Target, an ABM domain-containing protein from Pseudomonas: MLMQTHITVLDAPPGRCEELGGYLRDLLEPVRGLEGCVAFELHRDRQRWQLLGSWRSNADLDRYFHAPLLQEVLDSAWRSGAIQHLESRAA

Starting binder, a nanobody (VHH): EVQLVESGGGLVQPGGSLRLSCAASGFTFSFRVMSWVRQAPGKGLEWIGRINPIGTTKYNPSLQSLVTISRDNSKNTLYLQMNSLRAEDTATYYCARGASENIPDLDYWGQGTTVTVSS

Modelled complex:
């Protein structure tokens, strides 16, 4: 059984790291409740946030990318200017 | 403001190849599923395929052997590679945001780029 790991790295503009963190924390409980979510964690490295997800299958990970809450939270953070940089990759 | 701008269309001979590009801005491109759609003159819209943030693709089975979708998240760019083109592939090609094979569910569209395959 091969889990699918996905990492999202986000940077906020200077002085807005905690504001970005507030948006990201709102994802934790809902995403952990999605089918196939093995783990979903938010980590901070200095001024950078990382969302680390482990998924039971590619289909479960694909479903996460379509989740309306995920889209709404990221869109809101983007529109507010809280995201300066965002990367998305498999781990 | 979400913008999608296609480029790379033009006149190509039958049997030829062409790569279309879609430049995206105004949203978190690297985290969104993207689709390609085409419309031949006088015909309806035809969904070509989609690609998720980590590169996993799904294609319209009737087009699967002719097309490859890819993306470069660092450049906010979506690509469509087309090979072995025929006159029936003459169409306007659109990039769109969303994963849905149900075309009305795609929420933002580019202006399209026209490909003409002429013998």
């Amino acid at each position: 059984m091969l889990m699918q790991t996905h990492i999202t790295v986000l940077d906020a503009p200077p002085g807005r790291c905690e504001e970005l963190g507030g948006y990201l924390r709102d994802l934790l409980e809902p995403v952990r409740g999605l089918e196939g979510c093995v783990a979903f964690e938010l980590h901070r490295d200095r001024q950078r946030w990382q969302l680390l997800g482990s998924w039971r299958s590619n289909a479960d990970l694909d479903r996460y990318f379509h989740a309306p809450l995920l889209q709404e939270v990221l869109d809101s953070a983007w529109r507010s200017g809280a995201i300066q940089h965002l990367e998305s990759r498999a781990a | 403001e979400v913008q999608l701008v296609e480029s790379g269309g033009g006149l190509v001979q039958p049997g030829g190849s062409l790569r279309l590009s879609c430049a995206a801005s105004g949203f978190t491109f690297s985290f969104r599923v993207m689709s390609w759609v085409r419309q031949a003159p006088g015909k309806g819209l035809e969904w070509i395929g989609r690609i998720n943030p980590i590169g996993t693709t799904k294609y319209n089975p009737s087009l699967q052997s002719l097309v490859t979708i890819s993306r470069d998240n660092s450049k906010n760019t979506l690509y469509l590679q087309m090979n072995s083109l025929r006159a029936e592939d003459t169409a306007t090609y659109y990039c769109a945001r969303g994963a849905s094979e149900n075309i009305p569910d795609l929420d933002y569209w580019g202006q399209g780029t026209t490909v003409t395959v002429s013998s």

The site spans a helical surface of the target, including D62, F65, H66, Q71, L74, D75 and W78, and a strand that includes L86 and R89. In the starting binder, CDR1 rests T28 against target W78 and L86, places F31 among mostly hydrophobic side chains, and pairs R32 with target D75. CDR2 gathers N52, P53 and I54 around target F65, while A99 of CDR3 meets target H66.

Residues are numbered sequentially along each chain, not by an antibody scheme. Each step mutates the reference, meaning the best design so far, and is compared with it. All structures and outcomes are computed predictions that have not been tested experimentally.

## Step 1: position 31

The variant with F to Y at position 31, in CDR1, has a higher estimated affinity than the starting design. Tyrosine keeps the phenylalanine's contacts with target H6, T8, Y64, F65, L70 and L74, adds L86 and S88, and hydrogen bonds to T8 and Y64. Its hydroxyl probably satisfies polar groups in an otherwise greasy pocket. This variant becomes the reference.

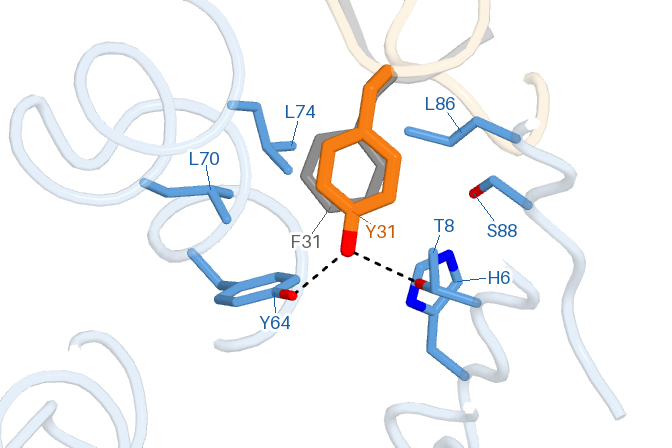
F to Y at position 31, with the old side chain in gray, the new one in orange, and target H6, T8, Y64, L70, L74, L86 and S88 in blue. Throughout, dashed lines are the polar contacts of just the one model drawn; the text goes by what most predictions agree on, which may be fewer bonds.

## Step 2: position 53

With P to A at position 53, in CDR2, the binder is expected to fall far short of the reference. Proline lies against target F65, whereas the alanine variant cannot be placed reliably on the target. The proline ring may supply both a nonpolar surface and a backbone restraint that shapes the loop.

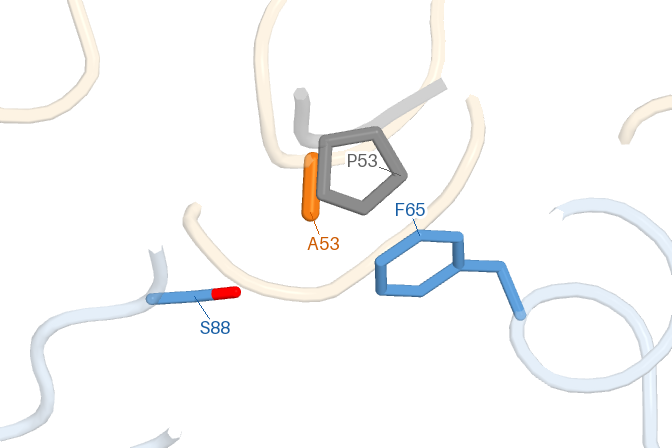
P to A at position 53, with target F65 and S88.

## Step 3: positions 31 and 54

For Y to F at position 31 together with I to L at position 54, in CDR2, predicted binding is lower. Residue 31 loses its hydrogen bonds to target T8 and Y64. Residue 54 stays on target R89 but trades F65 for H6 and A90, and binder S30 gains a hydrogen bond to the target L86 backbone. Undoing step 1 could account for the decline, so the leucine's own effect is unresolved.

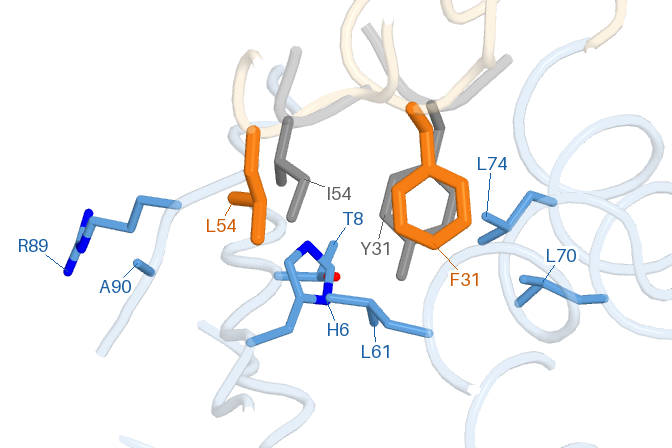
Y to F at position 31 and I to L at position 54, with target H6, T8, L61, L70, L74, R89 and A90.

## Step 4: position 52

The affinity of the variant with N to F at position 52, in CDR2, is estimated to be far below that of the reference. Asparagine hydrogen bonds to target D62 and sits against F65, but with phenylalanine no dependable binding arrangement emerges. The ring cannot donate that bond and may be too bulky for the space.

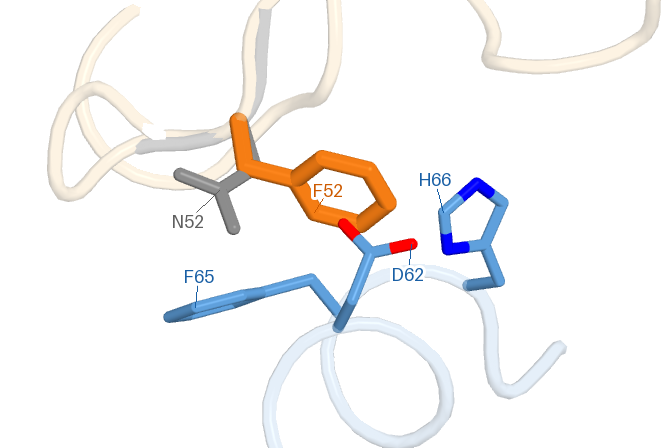
N to F at position 52, with the variant laid onto the reference pose beside target D62, F65 and H66.

## Step 5: positions 53 and 99

Carrying P to L at position 53 and A to G at position 99, in CDR3, the binder is predicted to bind far more weakly than the reference. The original residues contact target F65 and H66, respectively, and the variant's placement is too uncertain to assign new contacts. Loss of the proline is a plausible cause given step 2, although this step does not separate the mutations.

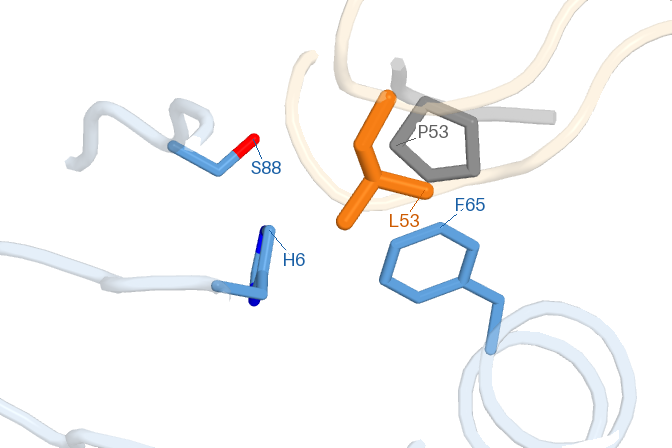
P to L at position 53, with target H6, F65 and S88.

## Step 6: position 99

For A to H at position 99, computed binding holds about steady. Histidine rests against target H66 as alanine does and finds no other partner. The larger, more polar side chain appears to be tolerated without adding anything, and the reference keeps alanine.

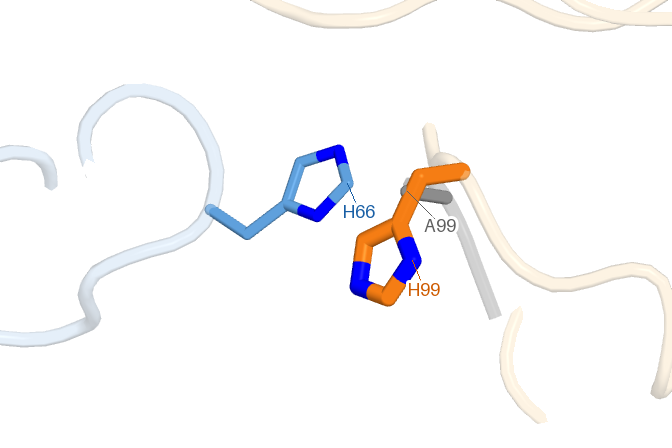
A to H at position 99, beside target H66.

## Step 7: position 54

The variant with I to D at position 54 has a far lower estimated affinity than the reference. Isoleucine contacts target F65 and R89, while the aspartate variant has no well-defined position on the target. Although aspartate could in principle pair with arginine, the cost of putting a charge beside target F65 and losing nonpolar surface probably dominates.

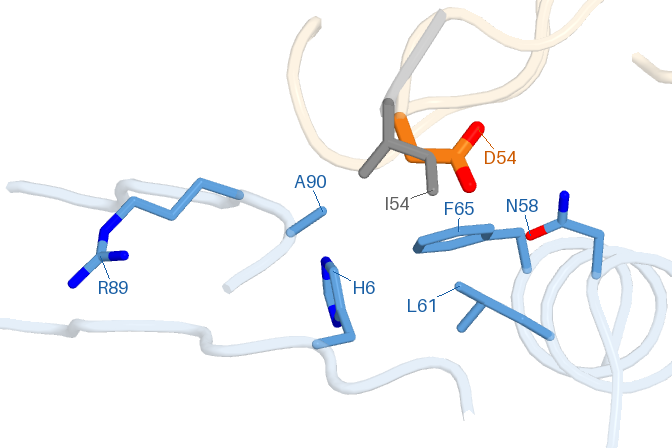
I to D at position 54, with the variant overlaid on the reference pose among target H6, N58, L61, F65, R89 and A90.

## Step 8: position 32

With R to Y at position 32, in CDR1, the binder is expected to underperform the reference. Arginine forms a salt bridge with target D75 and a hydrogen bond to Q71. Tyrosine touches both but hydrogen bonds only to D75, and a neutral donor seems a poor substitute for the charge pair. Elsewhere, binder S30 gains a bond to the target L86 backbone, binder I54 reaches target S88, and binder Y31 loses target H6.

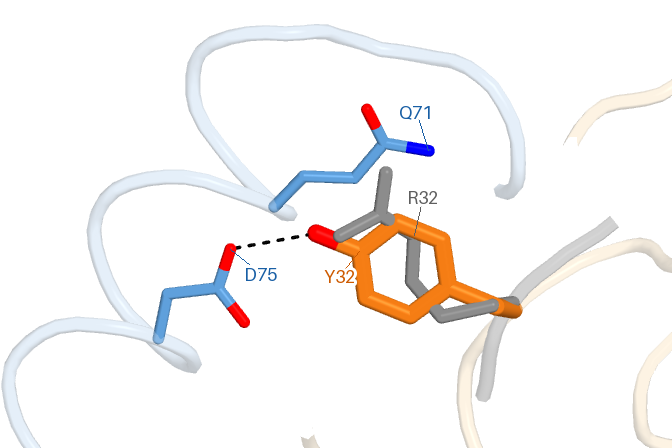
R to Y at position 32, with target Q71 and D75.

## Step 9: position 99

For A to G at position 99 alone, predicted binding is higher. Alanine sits against target H66, whereas glycine only grazes it, so the contacts do not explain the gain. Simple relief of crowding is unlikely because histidine is tolerated here; glycine may instead allow a more favorable CDR3 backbone shape. The result also points to the proline replacement as the liability in step 5. The reference now carries Y31 and G99.

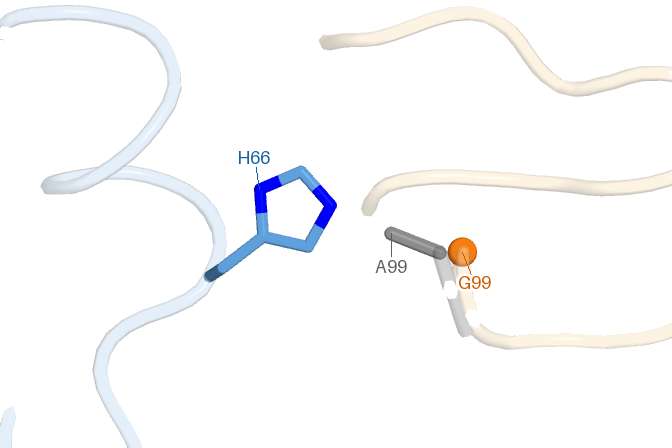
A to G at position 99, beside target H66.

## Step 10: position 53

The affinity of the variant with P to M at position 53 is estimated to be far lower than that of the reference. The complex in which proline meets target F65 gives way to one with no reliable arrangement. Small and large nonpolar replacements both fare badly, suggesting that proline's shape and rigidity matter more than hydrophobicity alone.

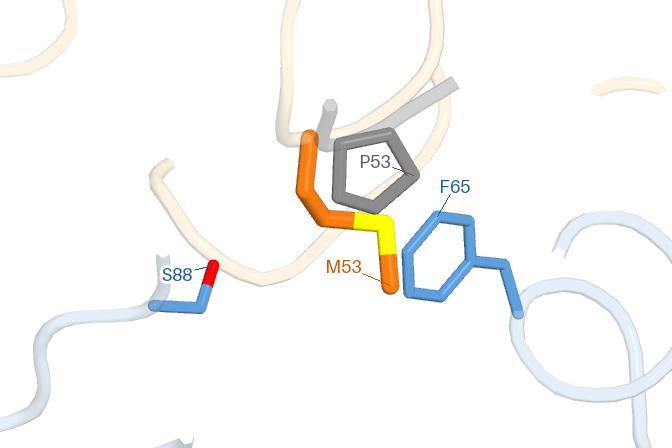
P to M at position 53, with target F65 and S88.

## Step 11: positions 28 and 32

With T to F at position 28 and R to H at position 32, both in CDR1, the binder is predicted to trail the reference. Phenylalanine adds target L74 and I83 to the threonine's contacts with W78 and L86. Histidine touches target Q71 and hydrogen bonds to D75, but lacks the salt bridge and the bond to Q71. That loss resembles step 8 and may outweigh the added packing, though neither mutation is tested alone.

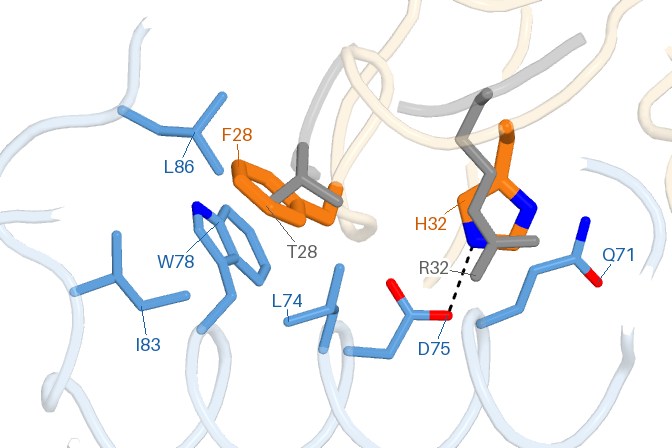
T to F at position 28 and R to H at position 32, with target Q71, L74, D75, W78, I83 and L86.

## Step 12: position 56

For T to H at position 56, in CDR2, modelled binding is lower. In the reference, threonine hydrogen bonds to target N58, whereas histidine only brushes Q4 and N58. The short hydroxyl side chain probably suits that bond's geometry better, and a contact gained between binder I54 and target R89 does not appear to compensate.

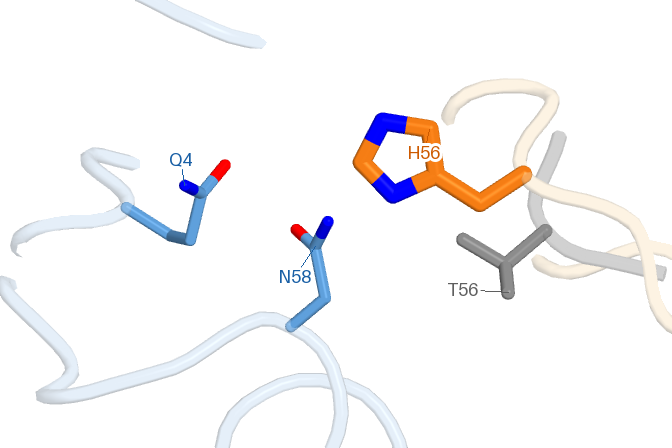
T to H at position 56, with target Q4 and N58.

## Step 13: position 50

The variant with R to P at position 50, in CDR2, has a lower estimated affinity than the reference. The arginine, salt-bridged to target D62 in the starting design, only skims D62 and H66 in this reference. Proline makes no consistent target contact, and binder R32 loses its hydrogen bond to target Q71. Proline may distort the strand leading into the loop, and it also removes a positive charge near target D62.

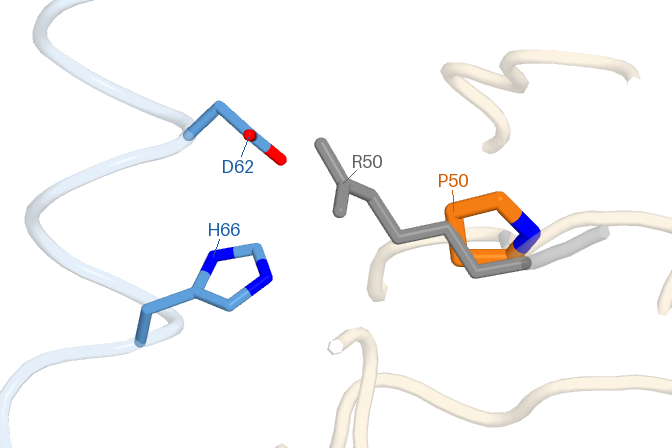
R to P at position 50, with target D62 and H66.

## Step 14: position 31

With Y to F at position 31 as its only mutation, the binder is expected to bind less well than the reference. The ring keeps the same neighbors but loses the hydrogen bonds to target T8 and Y64, while binder I54 picks up target R89. This mirrors step 1 and supports the hydroxyl as the source of tyrosine's advantage over phenylalanine.

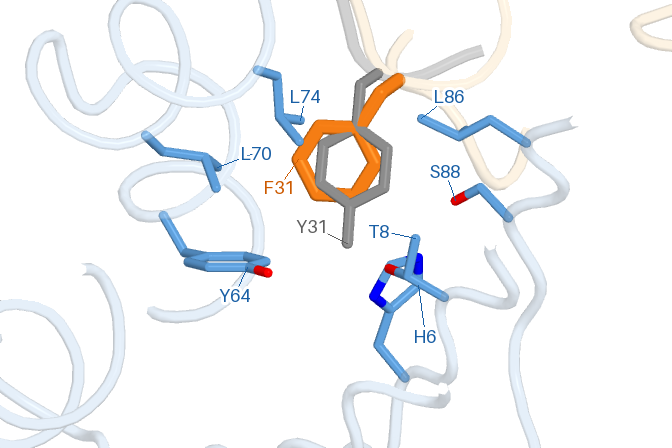
Y to F at position 31, with target H6, T8, Y64, L70, L74, L86 and S88.

## Step 15: position 27

For F to L at position 27, in CDR1, predicted binding is lower. Both side chains make only marginal contact with target W78, so the interface offers no direct explanation. The phenylalanine may support the CDR1 conformation from within the binder.

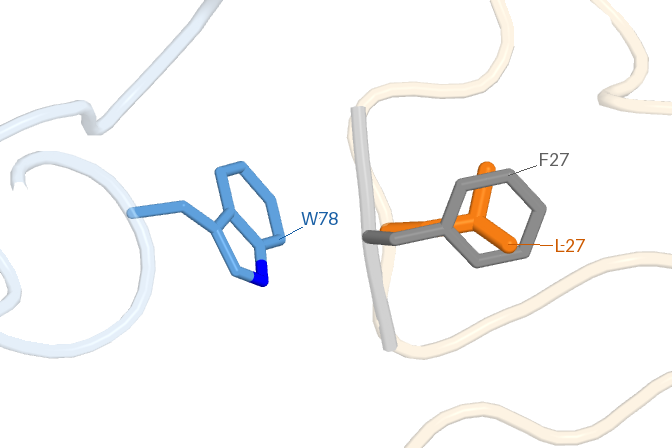
F to L at position 27, near target W78.

## Step 16: position 31

The affinity of the variant with Y to G at position 31 is estimated to be below that of the reference. Glycine gives up the ring's extensive packing and its hydrogen bonds, leaving faint contact with target L74 and L86. Nearby, binder T28 reaches target I83, and binder S30 settles against target L86 and hydrogen bonds to its backbone. The loop seems to readjust, though not enough to make up for the tyrosine.

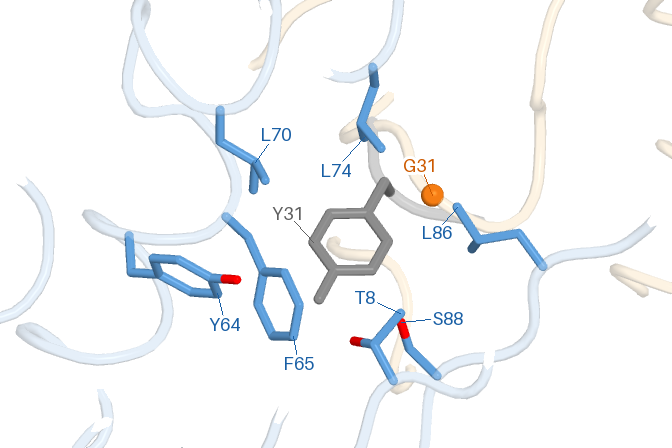
Y to G at position 31, with target T8, Y64, F65, L70, L74, L86 and S88.

## Step 17: positions 28 and 31

With T to M at position 28 and Y to G at position 31, the binder is predicted to outbind the reference. Methionine contacts target W78 and L86, as threonine does, and also I83. Glycine forfeits the tyrosine's pocket contacts, but its backbone hydrogen bonds to target Q71. Binder S30 again engages target L86 through packing and a backbone hydrogen bond, and binder R50 comes against target H66.

This variant differs from that of step 16 only at position 28, so methionine accounts for the turnaround when G31 is present. Its longer nonpolar side chain probably anchors the readjusted loop more firmly. Methionine is not tested alongside Y31, so whether glycine itself helps is unknown. Both mutations join G99 in the reference.

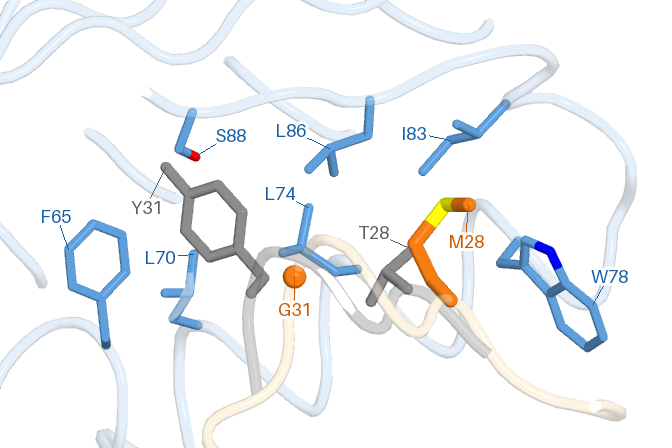
T to M at position 28 and Y to G at position 31, with target F65, L70, L74, W78, I83, L86 and S88.

## Step 18: position 28

For M to L at position 28, computed binding is higher. Both residues lie against target W78, I83 and L86, so a change of partners does not explain the difference. Leucine is branched and less flexible, and may fit this hydrophobic patch more snugly or lose less freedom on binding. L28 is carried into the reference.

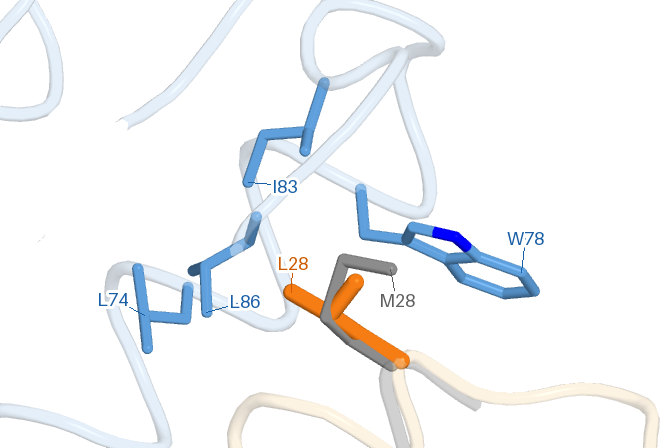
M to L at position 28, with target L74, W78, I83 and L86.

## Step 19: position 33

The variant with V to D at position 33, in CDR1, has a lower estimated affinity than the reference. Valine contacts target F65 and H66. Aspartate keeps H66 and hydrogen bonds to it but leaves F65, and binder R50 loses its packing against target H66. The new bond probably cannot repay the cost of placing a carboxylate by an aromatic surface and near the like charge of target D62.

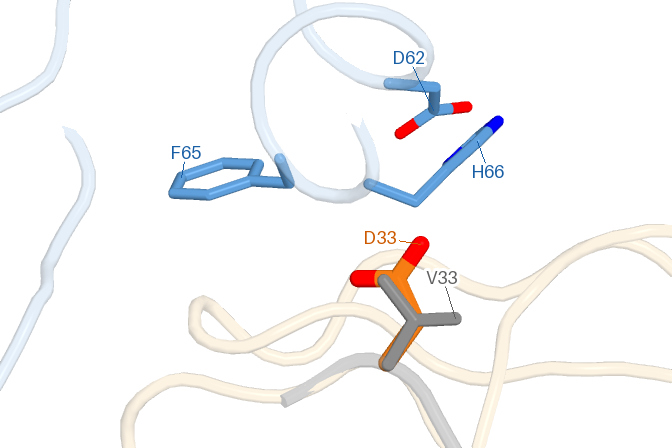
V to D at position 33, with target D62, F65 and H66.

## Overall result

The best design is that of step 18, which is predicted to bind far better than the starting design. It carries T to L at position 28, F to G at position 31 and A to G at position 99, and its interface is modelled with confidence.

Final binder: EVQLVESGGGLVQPGGSLRLSCAASGFLFSGRVMSWVRQAPGKGLEWIGRINPIGTTKYNPSLQSLVTISRDNSKNTLYLQMNSLRAEDTATYYCARGGSENIPDLDYWGQGTTVTVSS

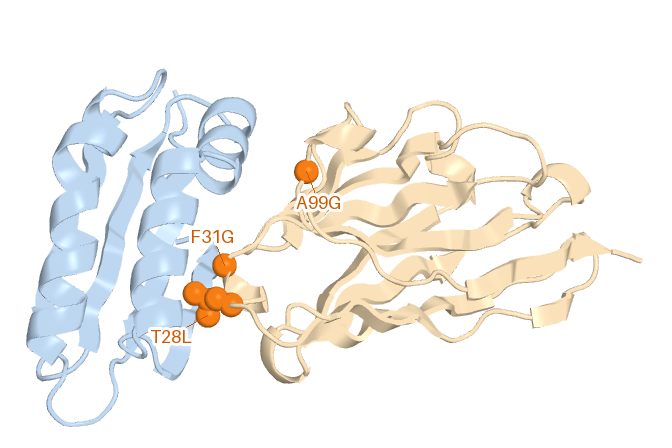
The whole final complex, with the target in pale blue, the binder in pale orange, and side chains that differ from the start as orange spheres.

The predictions favor a binder whose CDR1 and CDR2 cover two hydrophobic areas and pair with the acidic residues beside them. In CDR1, they favor an aliphatic residue at position 28, leucine over methionine, against target W78, I83 and L86, and arginine at position 32 for target D75 and Q71. Position 31 depends on its context. With binder T28, tyrosine is preferred to phenylalanine or glycine, but the best designs combine glycine with a larger aliphatic residue at 28, with binder S30 bonding to the target L86 backbone.

Around target F65, the predictions favor nonpolar V33 and I54, the rigid P53, and N52 as a compact hydrogen bond donor to target D62. In the final model, binder R50 forms a salt bridge with that same aspartate, and framework N73 hydrogen bonds to target E87. Binder F27, T56 and G99 are preferred to the alternatives tried, despite their limited contact with the target.

The changes most strongly disfavored in the predictions are replacing binder P53, putting a bulky ring at position 52 and putting aspartate at position 54. Aspartate at position 33, proline at position 50 and loss of the arginine at position 32 carry smaller but clear predicted costs.